# Designing an antibody Fv against thioredoxin

The target was a bacterial thioredoxin: MSFITTYCSHCFTRNRLPVTHIDTSAKCGRCKALLFSQTPCLGKADNFDTLINSDIPVVVDFWASWCGPCQQFAPVFHEVAHELEPRMRFVKVDTEQQSTIAARYAIRSIPTLMVFKQGKLVNQINGSLPKSMFKQWLEQFMDV

The starting Fv, numbered sequentially along each chain, was: VH: QVQLQQSDAELVKPGASVKISCKASGYSPDLLFFHWVKQKPEQGLEWIGYILDEVRLIKYNEKFKGKATLTADKSSSTAYMQLNSLTSEDSAVYFCKMATSSYWGQGTTLTVSS VL: DIVMTQSQKFMSTSLGNRVSVTCKASQNIGNDVAWFQQKPGQSPKTLIYSASYRYSGVPDRFTGSGSGTDFTLTINNVQSEDLAEYFCQQYHTEPYTFGGGTKLEIK

Predicted starting complex, target first:
Amino acid sequence: MSFITTYCSHCFTRNRLPVTHIDTSAKCGRCKALLFSQTPCLGKADNFDTLINSDIPVVVDFWASWCGPCQQFAPVFHEVAHELEPRMRFVKVDTEQQSTIAARYAIRSIPTLMVFKQGKLVNQINGSLPKSMFKQWLEQFMDV
Amino acid sequence: QVQLQQSDAELVKPGASVKISCKASGYSPDLLFFHWVKQKPEQGLEWIGYILDEVRLIKYNEKFKGKATLTADKSSSTAYMQLNSLTSEDSAVYFCKMATSSYWGQGTTLTVSS
Amino acid sequence: DIVMTQSQKFMSTSLGNRVSVTCKASQNIGNDVAWFQQKPGQSPKTLIYSASYRYSGVPDRFTGSGSGTDFTLTINNVQSEDLAEYFCQQYHTEPYTFGGGTKLEIK
Repeated sequence: MSFITTYCSHCFTRNRLPVTHIDTSAKCGRCKALLFSQTPCLGKADNFDTLINSDIPVVVDFWASWCGPCQQFAPVFHEVAHELEPRMRFVKVDTEQQSTIAARYAIRSIPTLMVFKQGKLVNQINGSLPKSMFKQWLEQFMDV
Repeated sequence: QVQLQQSDAELVKPGASVKISCKASGYSPDLLFFHWVKQKPEQGLEWIGYILDEVRLIKYNEKFKGKATLTADKSSSTAYMQLNSLTSEDSAVYFCKMATSSYWGQGTTLTVSS
Repeated sequence: DIVMTQSQKFMSTSLGNRVSVTCKASQNIGNDVAWFQQKPGQSPKTLIYSASYRYSGVPDRFTGSGSGTDFTLTINNVQSEDLAEYFCQQYHTEPYTFGGGTKLEIK
């Protein structure tokens, strides 16, 4: 039986579970909340390394509140998180509040989308995508 | 588990304003995405709009522009909808909901009567 | 605005039967459809999203199907607690719009 490790959406405790138990009803072993909230998590300096260190692929949206294209993409990111989690994990990083994270990844334009797997950056797009193209781009990183 | 608790029913006169609240619990307050829906008997459901406060985005159904004003308070995990210049056509049950939850708020009944 | 049409306003069935509720969109909306259940005197509860995915806690006798313009909510092995009104909603293009509803009665 194959196992994976990923973070809890509520308390960020790492959970190890069989691949056959990865569904929207899974509960965190520590806090008993839903393990997968089907909503983006807020990435901050104190949790970002935990969030990206997930066996389930993680897509990160780097944004700022003053960014018009970021504003228009945000509903799409939330909708796709609802539709695809737990096949992907979804994280948002406010580059204005998380300057250390933005500097680490040399964020020079927003929105920027980055996909991580087991802590490693595996792909990125500078800019945003229409909903159908965003889902199609993410499909290539998912294990079905 | 996410729960949405709305404010109590309101009985008001035409021309008044009302502010309906919707408090989320069991949820992170930083990434709240609230939708509002109007339900009148026999007229079905109408989407009023949403607020996604993280990016300062508020969207209204054109039908409700000027009627409804959406705000949020991140520190209390509460969304608000203010309805202005009330008429009998505004008498309805108003729901808040979040896109990621199977459950809606319990609804707030508004009665506008002279 | 995208019009969502539920052609049958009322349906009657018996316990254990299979019933299908249909919803037609006025234009191609891909899979951007949700289905709602509203029991008498209660707030709505979302059953299905993305045309075919069940929310956690929704019994597997509820299934959604279709894409593009034609969508179906199927209830297998109808139970007494399924007495409710069922609505579809599109979330493809703002303003988001609802079907007119289908009231299910159980004889």

All structures and effects on binding here are a model's predictions, and none was measured.

## The heavy-chain loops

The first mutant was heavy Tyr27Asp + Asp30Glu + Leu31Ile, all in CDR-H1. Tyr27 had no steady contact, Asp30 lay against target Leu42, and Leu31 touched target Pro40, Leu42 and Lys92. What the set produced was tighter predicted binding, and it became the baseline, the best design so far.

Asp27 met target Ala33, Ile31 traded Lys92 for target His78, and Glu30 added a salt bridge to target Lys44. Glutamate's extra reach plausibly helped, although no substitution was isolated. Elsewhere, heavy Glu54 lost its hydrogen bond to His78 and its salt bridge to Lys92.

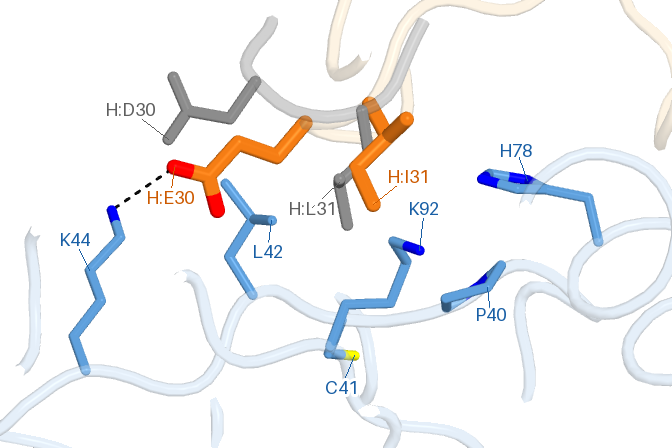
Heavy Leu31Ile and Asp30Glu near target Pro40, Leu42, Lys44 and His78, with old side chains gray, new ones orange and target residues blue. Only one of the repeated predictions is pictured each time, with dashes for its possible hydrogen bonds; only those that persist from model to model count as bonds in the text.

Next came heavy Val55Tyr + Thr100Tyr. Val55, in CDR-H2, nestled against target Trp63, Gln71 and Ala74, with a backbone hydrogen bond to Gln71. Thr100, in CDR-H3, had started beside target Thr39 and His82. The takeaway was that predicted binding deteriorated sharply.

Tyr55 kept only Trp63, while Tyr100 lay along target His78, Glu79 and His82. Heavy Tyr50 lost target Pro75, and light Asp32 approached the like-charged Glu79. The rings probably demanded more room than these sites offered.

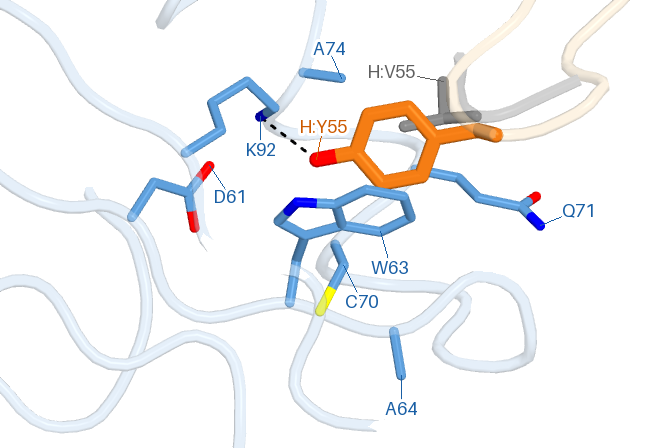
Heavy Val55Tyr beside target Trp63, Gln71 and Ala74.

Heavy Asp27Tyr + Ala99Leu restored the original residue at 27, where aspartate touched target Ala33, and enlarged a CDR-H3 alanine that had no steady contact. This pair outperformed the baseline in predicted binding and replaced it.

Tyr27 now reached target His10 as well as Ala33. Leu99 rested on the target helix at Glu79 and His82, with a backbone hydrogen bond to His82. Both larger side chains may have covered previously unused surface.

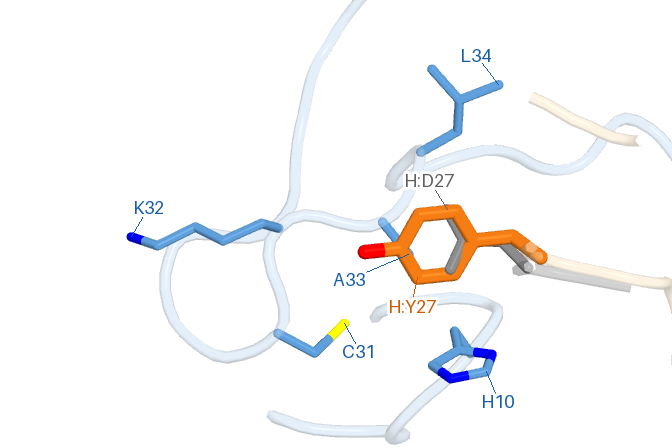
Heavy Asp27Tyr beside target His10, Cys31 and Ala33.

## Contacts along the target helices

Heavy Leu57Phe + light Tyr49Phe altered a CDR-H2 leucine touching target Pro75 and a framework tyrosine that lay against target His82 and Glu83 and hydrogen-bonded to target Gln38. With these substitutions, the prediction was that the Fv might well bind less avidly, so the baseline stood.

Phe57 added target Gln71 and Gln72. Phe49 kept its packing but, lacking a hydroxyl, lost the hydrogen bond, and heavy Tyr27 lost target His10. The extra packing apparently did not repay those losses.

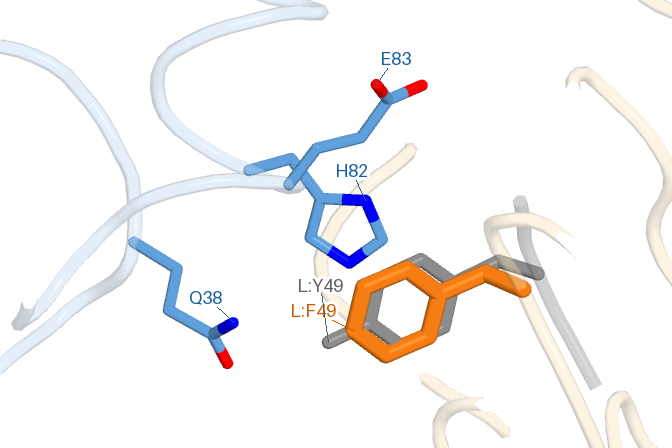
Light Tyr49Phe beside target Gln38, His82 and Glu83.

The next mutant was heavy Glu54Gln + Leu99Gly + Thr100Ser. Glu54, in CDR-H2, touched target Leu42, Trp63 and Lys92 and hydrogen-bonded to Trp63. Leu99 contacted target Glu79 and His82, and Thr100 now touched Gln38 and His82. Swapped into the baseline, the set severely impaired predicted binding.

No reliable binding geometry emerged, leaving no contacts to read. Removing a negative charge near Lys92 could have mattered, as could trimming CDR-H3 and loosening it with glycine.

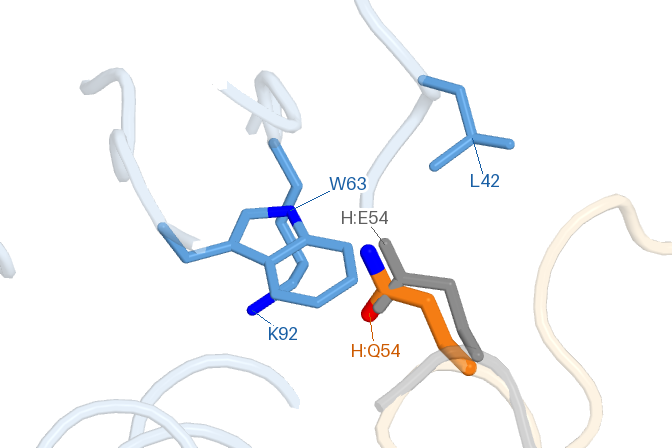
Heavy Glu54Gln among target Leu42, Trp63 and Lys92.

Heavy Ile31Pro + Phe33Gln + light Asp32Trp involved both chains. Ile31 touched target Pro40, Leu42 and His78, and Phe33 touched Pro75 and His78. Asp32, in CDR-L1, formed a salt bridge with target Lys131 while sitting near the like-charged Glu83. What resulted was much weaker predicted binding.

The Fv docked differently. Pro31 only grazed target His82, Gln33 rested on it, and Trp32 met target Leu84, Lys135 and Glu139, hydrogen-bonding to Glu139. Losing nonpolar packing and the salt bridge together probably unseated the original arrangement.

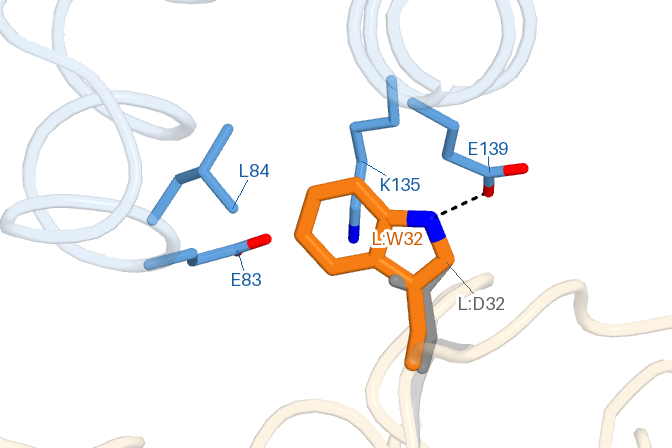
Light Asp32Trp with target Glu83, Leu84, Lys135 and Glu139, the old binder laid onto the new pose.

Heavy Leu52Ser + Leu57Tyr changed two CDR-H2 leucines. Both touched target Pro75, and Leu52 also met Ala74 and His78. The takeaway here was a steep fall in predicted binding.

The pose shifted again. Ser52 made no steady contact, while Tyr57 lay against target Trp63 and Ser65 and hydrogen-bonded to Asp94. A small polar serine was probably a poor replacement for leucine against this helix, though the tyrosine may have contributed.

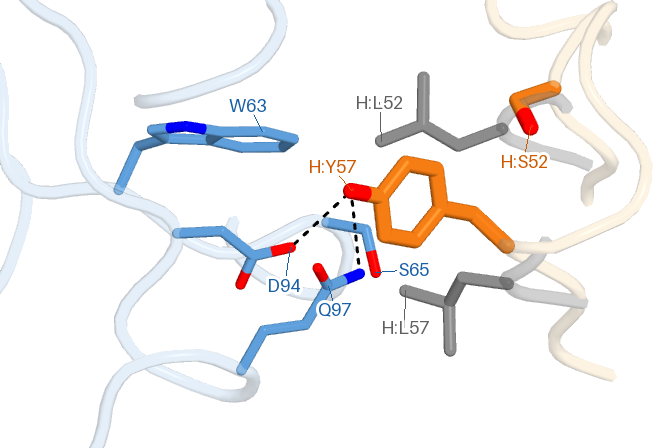
Heavy Leu57Tyr and Leu52Ser with target Trp63, Ser65 and Asp94, the old binder laid onto the new pose.

## Around target Leu42 and Lys92

In heavy Tyr27Leu + Glu30Tyr + Glu54Ile, the outgoing tyrosine touched target His10 and Ala33. Glu30 paired with target Lys44, and Glu54 lay among target Leu42, Trp63 and Lys92. This set fell far short of the baseline in predicted binding.

The model could not place the Fv with confidence. Stripping both carboxylates from beside the lysines was a plausible cause.

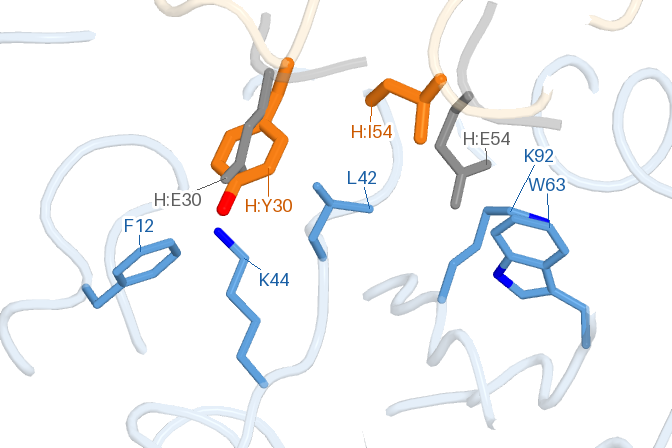
Heavy Glu54Ile and Glu30Tyr near target Leu42, Lys44, Trp63 and Lys92, the mutant laid onto the baseline pose.

Heavy Tyr50Phe + Glu54Lys + Leu99Gly removed a hydroxyl from the CDR-H2 ring touching target Pro75, reversed the charge beside target Lys92, and deleted the side chain resting on target Glu79 and His82. With these changes, the Fv was expected to bind far less avidly.

Its position was uncertain. Lys54 would presumably repel Lys92, but this mutant also shared Gly99 with an earlier poor performer.

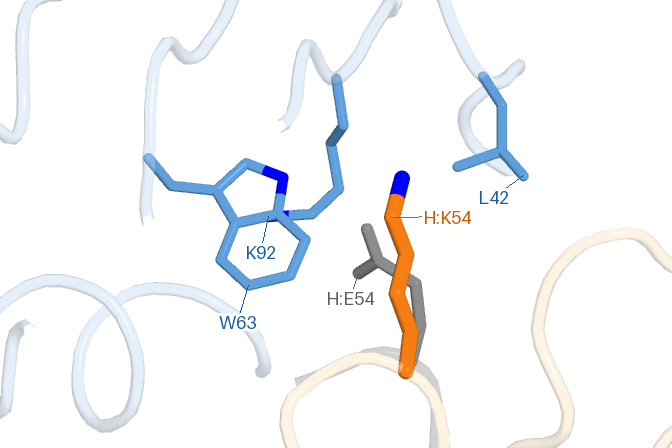
Heavy Glu54Lys near target Leu42, Trp63 and Lys92, the mutant laid onto the baseline pose.

Heavy Pro29Phe + Glu54Gln replaced a CDR-H1 proline touching target Thr39 and again neutralized the glutamate beside target Trp63 and Lys92. Introduced into the baseline, the pair greatly impaired predicted binding.

No dependable pose was found. Gln54 had now fared badly even with CDR-H3 intact, which strengthened the case for an acid there, although losing proline could itself have reshaped CDR-H1.

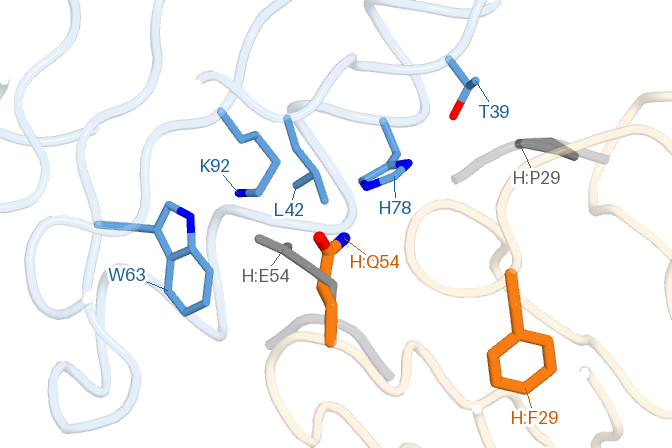
Heavy Glu54Gln and Pro29Phe near target Thr39, Trp63 and Lys92, the mutant laid onto the baseline pose.

## Around target Pro40 and Pro75

Heavy Ile31Lys + Thr100Asn altered the isoleucine against target Pro40, Leu42 and His78 and the threonine against target Gln38 and His82. What this produced was a large loss of predicted affinity.

The docking was unresolved. Lysine would bring a charge to a largely nonpolar patch, and asparagine lacks threonine's methyl group, so either could have spoiled the fit.

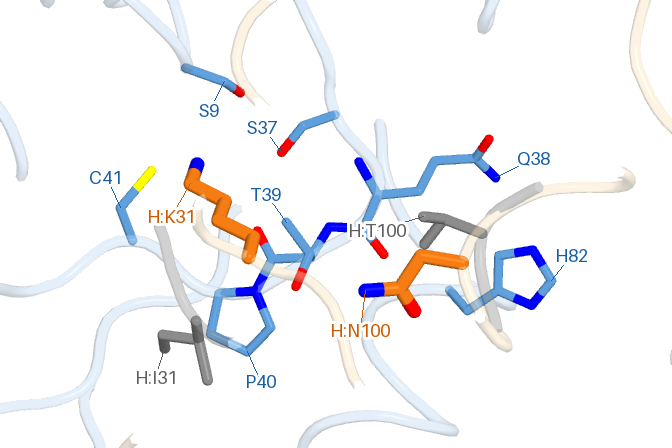
Heavy Ile31Lys and Thr100Asn near target Gln38, Pro40 and His82, the mutant laid onto the baseline pose.

Heavy Ile31Tyr + Val55Leu + light Asp32Val enlarged the residues against target Pro40 and Trp63, respectively, and removed the partner of target Lys131. The takeaway was that computed binding worsened greatly.

Again no trustworthy complex formed. Crowding at 31 or 55 would fit the result, as would the missing salt bridge.

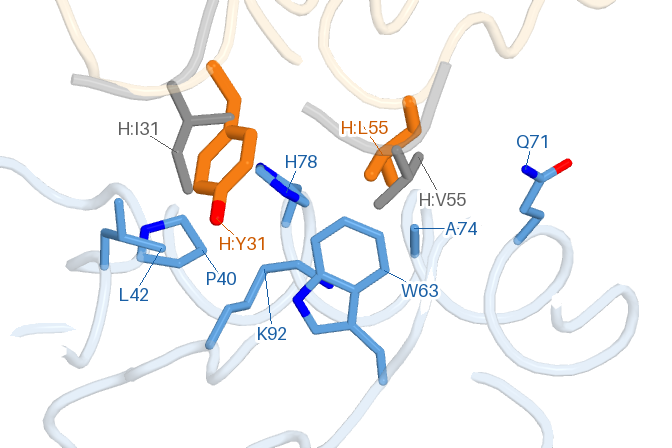
Heavy Ile31Tyr and Val55Leu near target Pro40, Leu42, Trp63 and Ala74.

Heavy Phe33Tyr + Tyr50Asn changed two rings that touched target Pro75, with Phe33 also meeting His78. In predicted binding, the pair trailed the baseline by a wide margin.

The model settled on no clear orientation. Aromatic rings pack well against proline, so losing one and adding a hydroxyl to the other may have disrupted a snug nonpolar contact.

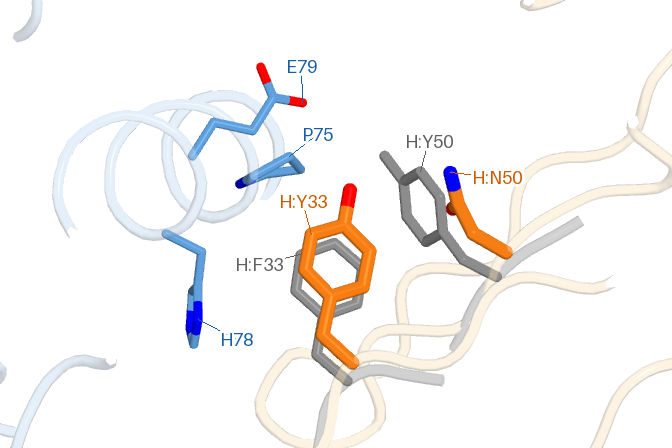
Heavy Phe33Tyr and Tyr50Asn beside target Pro75, His78 and Glu79.

## Beside target Trp63 and His82

Heavy Glu54Asp + light Tyr55Asn shortened the acid that touched target Leu42, Trp63 and Lys92 and replaced a CDR-L2 ring lying on target His82. With this pair, the prediction was that the Fv might well bind more avidly, and it became the baseline.

Asp54 gave up Leu42 and the hydrogen bond to Trp63, but still touched Trp63 and formed a salt bridge with Lys92. Asn55 made no steady contact. Heavy Leu99 lost its contacts, heavy Thr100 gained a backbone hydrogen bond to His82, and heavy Gln1 reached target Ala33. The shorter acid may have aligned better with Lys92, though neither substitution was tested alone.

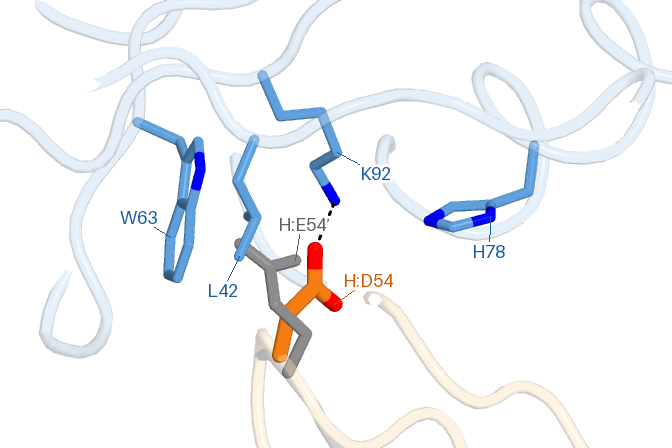
Heavy Glu54Asp beside target Leu42, Trp63, His78 and Lys92.

## What the target wants

The best design carried heavy Asp30Glu + Leu31Ile + Glu54Asp + Ala99Leu and light Tyr55Asn. It had a confidently modelled interface and far better predicted binding than the start.

Its sequence was: VH: QVQLQQSDAELVKPGASVKISCKASGYSPEILFFHWVKQKPEQGLEWIGYILDDVRLIKYNEKFKGKATLTADKSSSTAYMQLNSLTSEDSAVYFCKMLTSSYWGQGTTLTVSS VL: DIVMTQSQKFMSTSLGNRVSVTCKASQNIGNDVAWFQQKPGQSPKTLIYSASYRNSGVPDRFTGSGSGTDFTLTINNVQSEDLAEYFCQQYHTEPYTFGGGTKLEIK

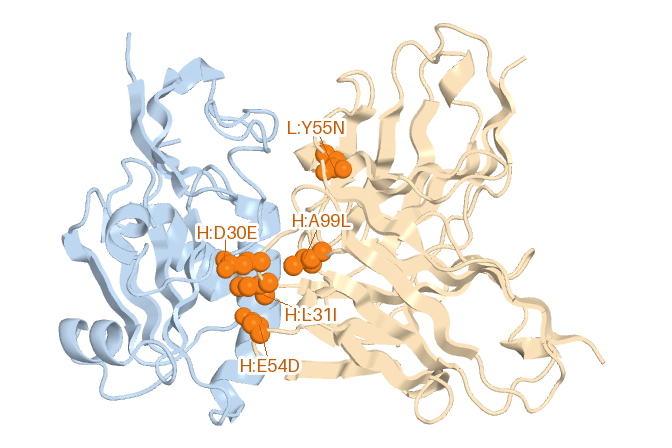
The whole final complex, with the target pale blue, the binder pale orange and side chains that differ from the start as orange spheres.

Because substitutions were always combined, the lessons for single positions are inferences. The predictions favor a closely fitted nonpolar core: heavy Ile31 against target Pro40 and Leu42, heavy Phe33, Tyr50, Leu52 and Leu57 around target Pro75, and a compact heavy Val55 by target Trp63 and Ala74. Around it they favor acids facing lysines, with heavy Glu30 at target Lys44, heavy Asp54 at Lys92 and light Asp32 at Lys131.

They also favor keeping heavy Thr100 at target His82 and the hydrogen bonds from light Tyr49, Tyr91 and Tyr96 to target Gln38, Glu83 and Glu79, respectively. A ring at light 55 appeared dispensable.

The predictions argue against removing those acids, adding bulk at heavy 55, 57 or 100, placing glycine at heavy 99, or making the core more polar.